# Editing a minibinder against a phosphatase

The target was a phosphatase, with this sequence: MKKLLIAGLISFGMVGTSHAAISSTVAELSAVDAMENVMIINNAIPDEIMEDSHMIAYGAVTQLTAKIDKSIANGLNENVPCEIITSVLTTQNFTPWLKSIQKVHSTAADRSNEKLVSALATYTLAKCTEIKD

The starting minibinder was: SKEEIKKILKELQKIILERLRELKEELRNTTDEKKAEEIREQIREGLRDMNEVGKILFIEAGIMTAEEYDKYLDRIN

Folding the sequences together gives this model.
Amino acid sequence: MKKLLIAGLISFGMVGTSHAAISSTVAELSAVDAMENVMIINNAIPDEIMEDSHMIAYGAVTQLTAKIDKSIANGLNENVPCEIITSVLTTQNFTPWLKSIQKVHSTAADRSNEKLVSALATYTLAKCTEIKD
Amino acid sequence: SKEEIKKILKELQKIILERLRELKEELRNTTDEKKAEEIREQIREGLRDMNEVGKILFIEAGIMTAEEYDKYLDRIN
Repeated sequence: MKKLLIAGLISFGMVGTSHAAISSTVAELSAVDAMENVMIINNAIPDEIMEDSHMIAYGAVTQLTAKIDKSIANGLNENVPCEIITSVLTTQNFTPWLKSIQKVHSTAADRSNEKLVSALATYTLAKCTEIKD
Repeated sequence: SKEEIKKILKELQKIILERLRELKEELRNTTDEKKAEEIREQIREGLRDMNEVGKILFIEAGIMTAEEYDKYLDRIN
């Protein structure tokens, strides 16, 4: 987990900035990555078979950051490490929720779902790290 | 109609996403911390804009009630 965060920081060329600023940048870039993957998934579904509930569920991902921030605050209040908060949210919320709403399976859609879960996990870890520091 | 609303939502999502993609690239290339914080705040606002546009259009078009929309959001937690 820390290696992925560090590799992301090097890739973005953020030499000379504070740890809190770096974590905040990774969090916001990861939120945009999540949004990009939601749009890829929505665009891959033919309009003729897209359900209102499917579109609404993927649209709700844009509000996930506020709910994730609340879960982070609750976990930190109980001295849970950021890595554990992230793992719990990923395995108990992000992954099962996306499986439950995925109606169309293709290599591209499955890959974008995986990237969406990864982006939400990266957001959670980066935001938790930012808040703790 | 519902089909017209879907098209509007897709177009608005594309417009907001394109702005977010531009901000993402700008943030990647920014070394000045004051500028970086401004860009981060603009990204947060764009994410809120995307959410508000979708919520308003769904509720106004009758696709979903405000209560149903809040219930979907609660299921994530």

All structures and binding effects described here were computed, and none should be taken as an experimental result.

Mutant 1. The model suggested that L to H at position 27 left affinity far lower than in the starting design. On the binder's first helix, L27 had packed against the target's T25 and L29. With histidine there, no reliable pose emerged, perhaps because a polar ring was a poor substitute for leucine on that small greasy patch.

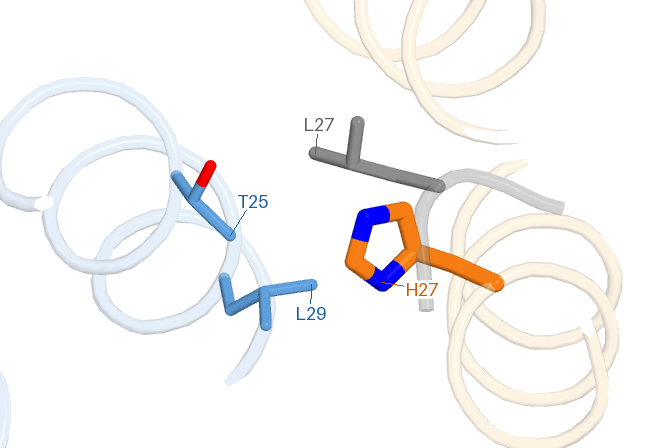
L to H at position 27 beside the target's T25 and L29, with the old side chain gray, the new one orange and target residues blue. In every panel, a dashed line is a polar contact in that particular model; some don't hold up in repeat predictions, and the text doesn't count them.

Mutant 2. Pairing R to W at position 44 with M to W at position 50 was predicted to give far looser binding. On the second helix, R44 had formed a salt bridge with the target's E28 and a hydrogen bond with its S24, while the binder's M50 lay against target residues M35 and T62. The mutant could not be placed with confidence. Lost polar contacts or added bulk could have been responsible.

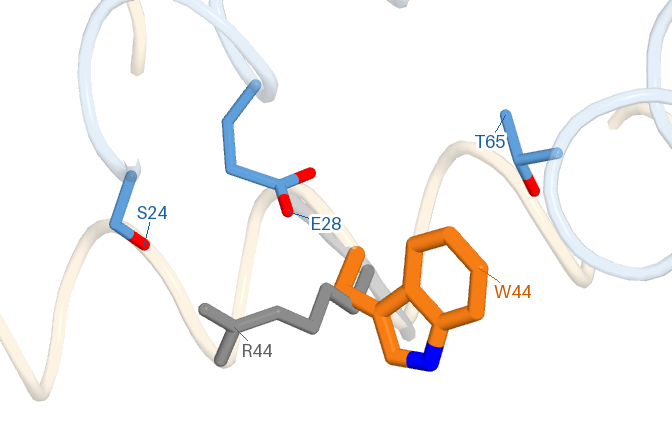
R to W at position 44, overlaid on the earlier pose near the target's S24, E28 and T65.

Mutant 3. With L to R at position 20, predicted binding fell sharply. This first-helix leucine had rested on the target's V32, and without it the model found no convincing pose. A charged side chain probably had little to gain against valine and much to lose by shedding water.

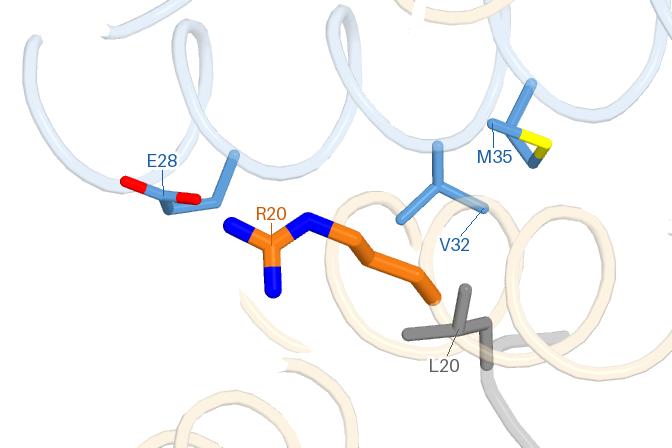
L to R at position 20, overlaid on the earlier pose near the target's E28, V32 and M35.

Mutant 4. L to D at position 27, together with E to R at position 33, likely lost heavily on binding. The binder's E33, on the second helix, had only grazed the target's T17 and A21, whereas L27 had been seated on its T25 and L29. Again there was no dependable pose. The histidine result made a polar residue at 27 the natural suspect, though these two edits were not separated.

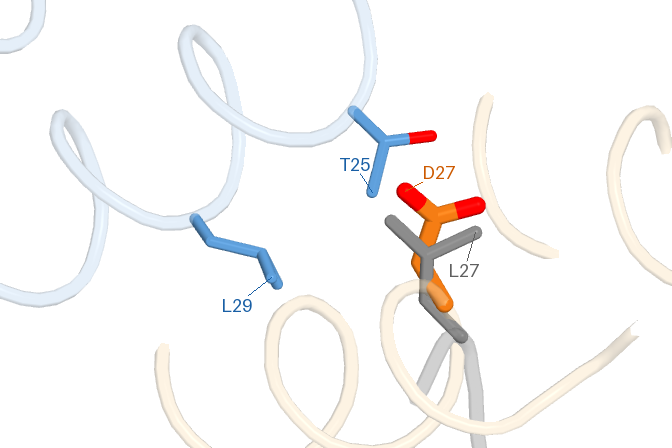
L to D at position 27, overlaid on the earlier pose beside the target's T25 and L29.

Mutant 5. Y to K at position 72 was predicted to make a better binder. The third-helix tyrosine had leaned on the target's S53 and I56, but the lysine made no lasting contact. The binder's N51 also let go of target Q63, and its I76 of target L64. These losses did not explain the gain, though a positive charge may have suited the acidic target surface nearby. This became the current lead.

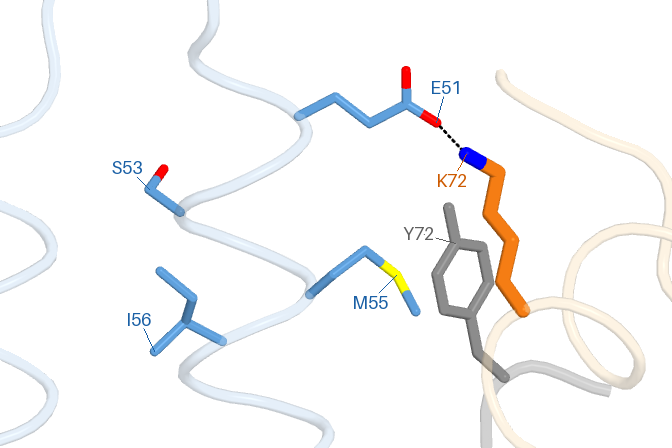
Y to K at position 72, with the target's E51, S53, M55 and I56.

Mutant 6. According to the prediction, the mutant with K to I at position 10 bound worse than the current lead. The first-helix lysine had brushed the target's D47 and M50, while isoleucine packed against the target's M50 and H54. The new packing may not have made up for removing a positive charge near an aspartate.

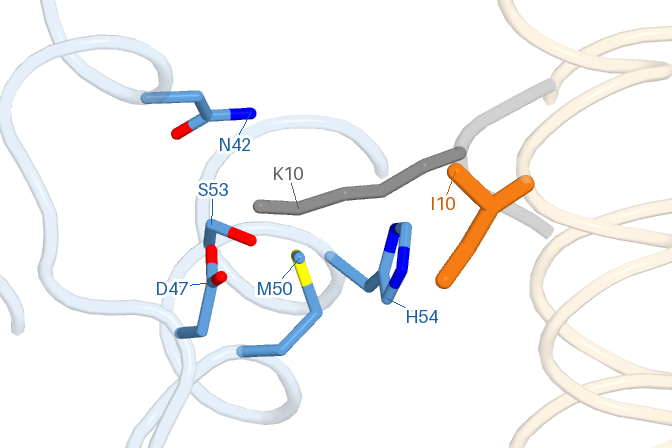
K to I at position 10, near the target's D47, M50 and H54.

Mutant 7. The model suggested that N to D at position 51 lowered affinity. The second-helix asparagine had scarcely reached the target's T62. Aspartate settled along target residues G59 to T62, hydrogen bonding to T62 and to the backbone of V61, T62 and Q63. Elsewhere, the binder's L47 and I76 gained packing, while its L17 left target M35. The cost of burying a negative charge may have outweighed the new bonds.

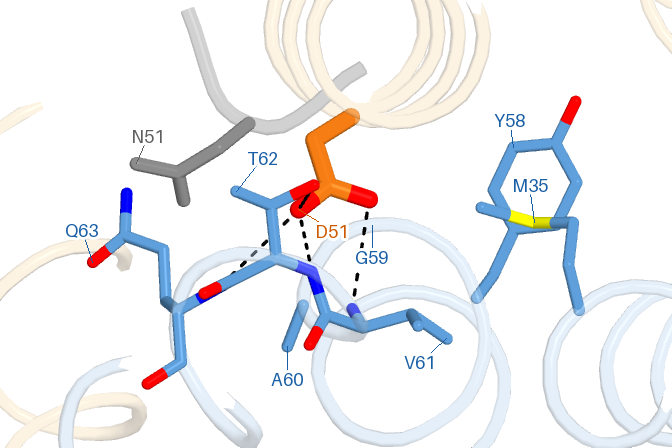
N to D at position 51, against the target's G59, A60, V61, T62 and Q63.

Mutant 8. E to R at position 52 came out as probably tighter than the current lead in the model. Neither side chain held a steady contact from this second-helix site, although the binder's L47 now packed on target M35. That packing, or a more favorable overall charge, might have accounted for the gain. The edit joined K72 in the current lead.

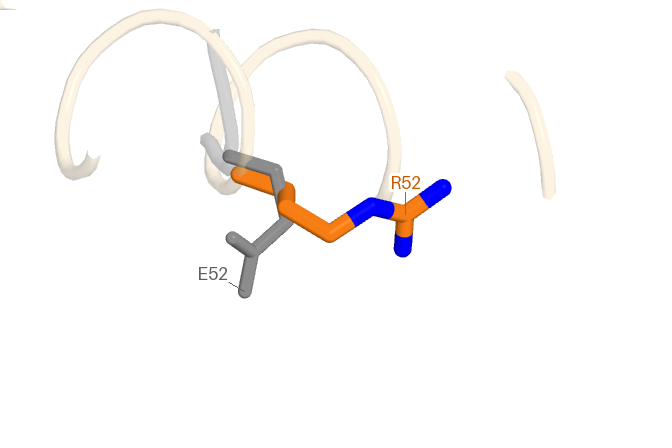
E to R at position 52, with no target residue close enough to draw.

Mutant 9. With R to K at position 75, predicted binding stayed about level. Neither residue engaged the target from the binder's tail, and the charge was unchanged. The binder's I43 slipped off target V32, and its R44 moved away from the like charge of target K127. The edit was not kept.

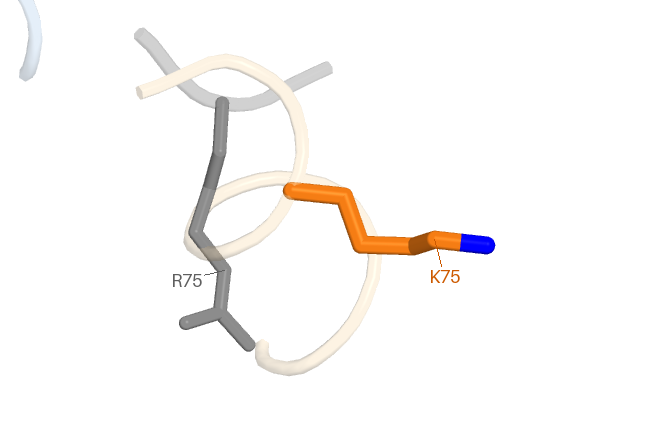
R to K at position 75, with the old binder overlaid on the new pose and no target residue in range.

Mutant 10. Against the current lead, L to M at position 17 likely lost on binding. Both side chains reached from the first helix to the target's M35, E36 and M39, so the contacts offered no explanation for the drop. L17 stayed.

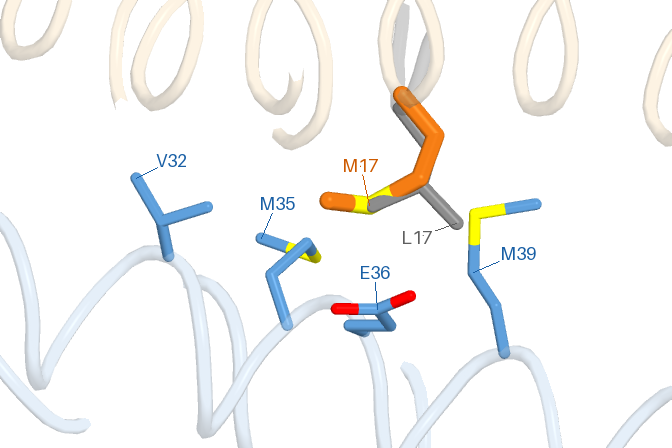
L to M at position 17, facing the target's M35, E36 and M39.

Mutant 11. R to W at position 75 was predicted to make a poorer binder. Where arginine had made no stable contact, tryptophan nestled among the target's L64, I68, N93, F94 and W97. Meanwhile, the binder's L17 lost target M35. Anchoring the tail may have disturbed the fit elsewhere, or the missing positive charge may have mattered.

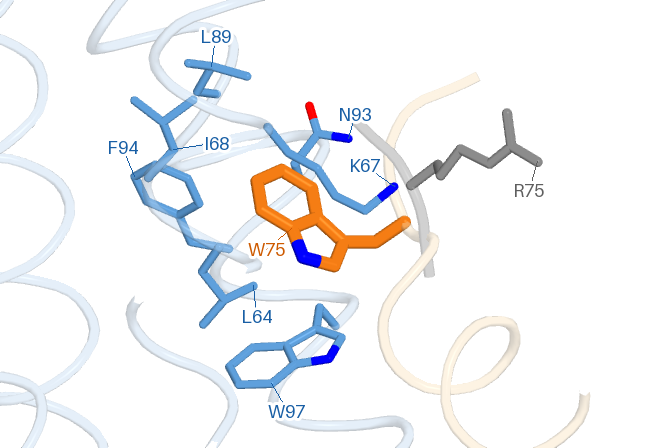
R to W at position 75, among the target's L64, I68, N93, F94 and W97.

Mutant 12. According to the prediction, G to T at position 54 combined with L to A at position 73 bound better than the current lead. The pose shifted. On the third helix, L73 had been lying on the target's M55, Y58 and G59, whereas A73 sat on its A60 and Q63. Position 54, on the second helix, went from skimming target Y58 to skimming M55 and I56. The binder's K6 gained a salt bridge to target D52, and both K6 and L9 packed on target M55, though I43 lost target V32. The reseating plausibly drove the gain, but neither edit could be credited alone. Both entered the current lead.

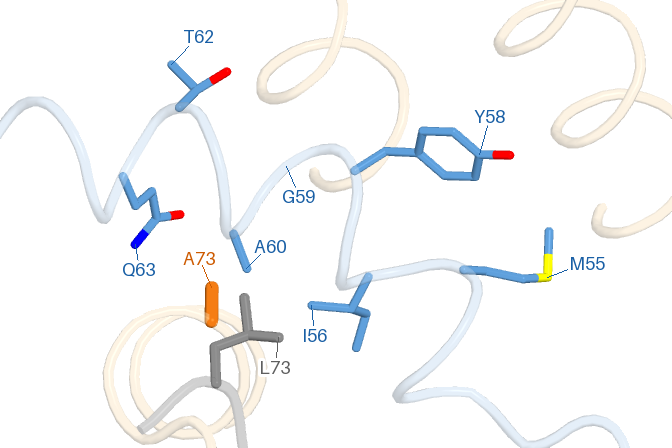
L to A at position 73, with the target's M55, Y58, G59, A60 and Q63.

Mutant 13. The model suggested that F to W at position 58 left affinity far lower. The second-helix phenylalanine had fitted against the target's D52, M55 and I56, but tryptophan lay on its E51 and H54 instead. Despite some new packing elsewhere, the binder's K6 lost its salt bridge, its L47 left target A31 and its M64 left target I56. The larger ring apparently did not fit the original site.

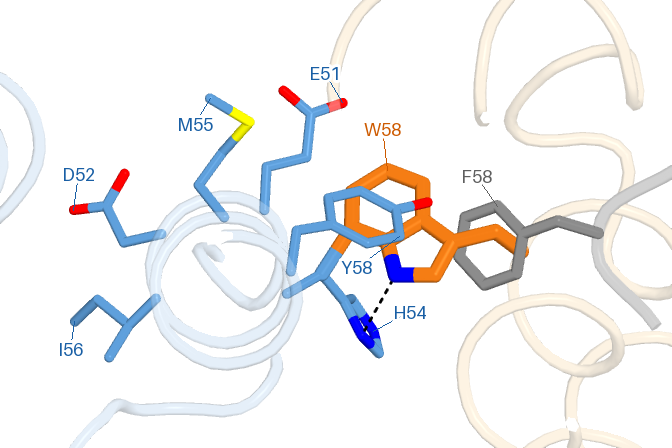
F to W at position 58, with the target's E51, D52, H54, M55 and I56.

Mutant 14. R to L at position 48 was computed to be about as tight as the current lead. Both residues made only glancing contact with the target's T62, which probably explained why this second-helix site tolerated such different chemistry. R48 was retained.

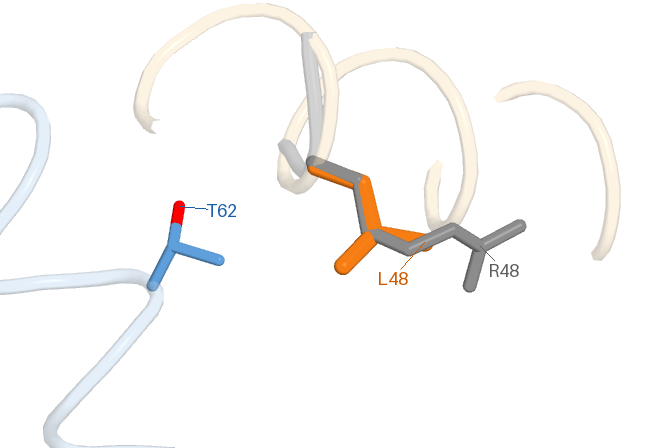
R to L at position 48, near the target's T62.

Mutant 15. With L to R at position 17 and I to V at position 76, predicted binding fell steeply. L17 had covered the target's M35, E36 and M39. In the tail, I76 had packed on target L64 and W97, with a backbone hydrogen bond to S100. No trustworthy pose remained. Forcing a charge between methionines seemed the harsher change, but the shorter valine could also have contributed.

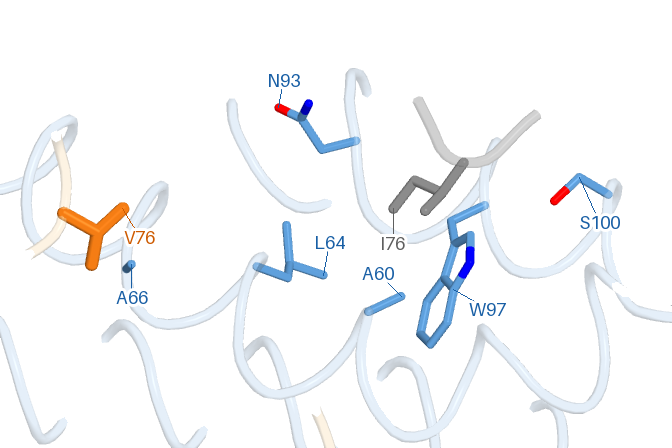
I to V at position 76, overlaid on the earlier pose near the target's L64, W97 and S100.

Mutant 16. Against the current lead, R to K at position 21 likely tied on binding. The first-helix arginine had packed on the target's E36 and formed a salt bridge with it. Lysine kept the packing and the charge without the bridge, suggesting that this particular ion pair added little. The edit was not adopted.

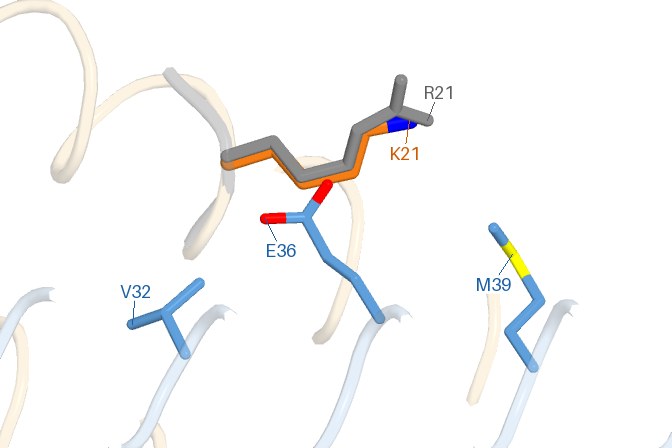
R to K at position 21, near the target's V32, E36 and M39.

Mutant 17. A to F at position 73 was predicted to leave the design a poorer binder. Phenylalanine kept alanine's contacts with the target's A60 and Q63 and added I56. However, the binder's K10 lost target M55, and its L47 lost both target A31 and a backbone hydrogen bond to T62. The ring may have wedged the helices apart, so A73 stayed.

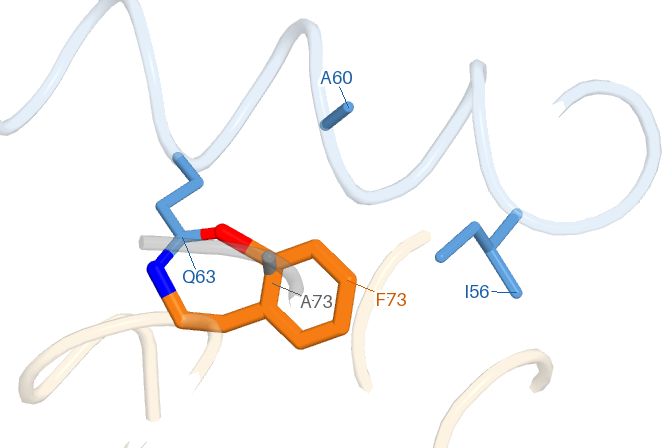
A to F at position 73, with the old binder overlaid on the new pose near the target's I56, A60 and Q63.

Mutant 18. According to the prediction, L to M at position 17 plus R to E at position 44 bound about as well as the current lead. M17 kept leucine's partners, the target's M35, E36 and M39. E44 gave up the hydrogen bond to target S24 and replaced the salt bridge to E28 with a like-charge encounter, though it avoided arginine's repulsion from target K127. Other packing was both gained and lost. The contacts did not explain the tie, especially as methionine alone had fared worse in an earlier lead. Neither edit was kept.

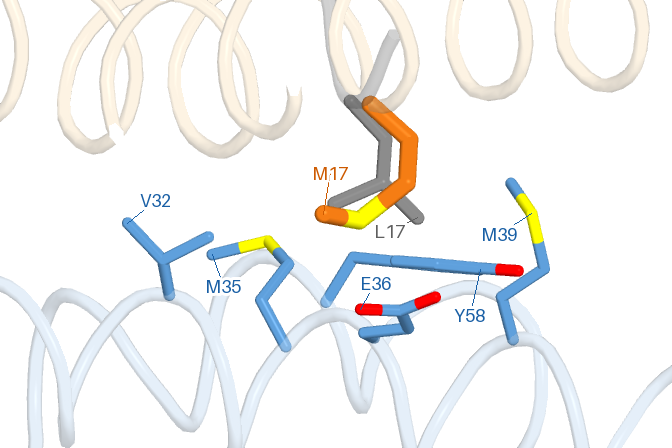
L to M at position 17, with the target's V32, M35, E36, M39 and Y58.

The best design overall was mutant 12, carrying R52, T54, K72 and A73. It was predicted to bind far better than the start, with a confidently modelled interface.

Its sequence was: SKEEIKKILKELQKIILERLRELKEELRNTTDEKKAEEIREQIREGLRDMNRVTKILFIEAGIMTAEEYDKKADRIN

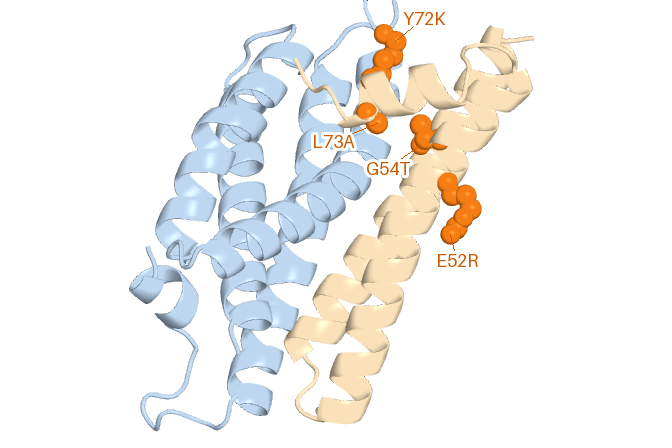
The final complex, with the target pale blue, the binder pale orange and side chains that differ from the start as orange spheres.

For this target, the predictions favored a hydrophobic stripe on the binder's first helix: L17 against the target's M35 and M39, L20 against its V32, and L27 against its T25 and L29. Every mutant with a polar or charged residue in that stripe fared far worse. They also favored phenylalanine over tryptophan at position 58, against target M55 and I56, and a small side chain at 73, against target A60 and Q63. The binder's L47, M50 and I76 supplied further hydrophobic packing, though none was edited alone.

Around that core, the favored design set basic residues against the target's acids, with K6 at D52, K10 at D47, and K24 at D33 and E36, while R40 hydrogen bonded to target S24 and T25. Positive charge was also preferred at binder positions 52 and 72. Not every salt bridge looked essential, since mutants lacking those of R21 or R44 could still tie. The predictions argued against aspartate at 51 and large rings at 73 or 75, all of which added local contacts yet weakened modelled binding.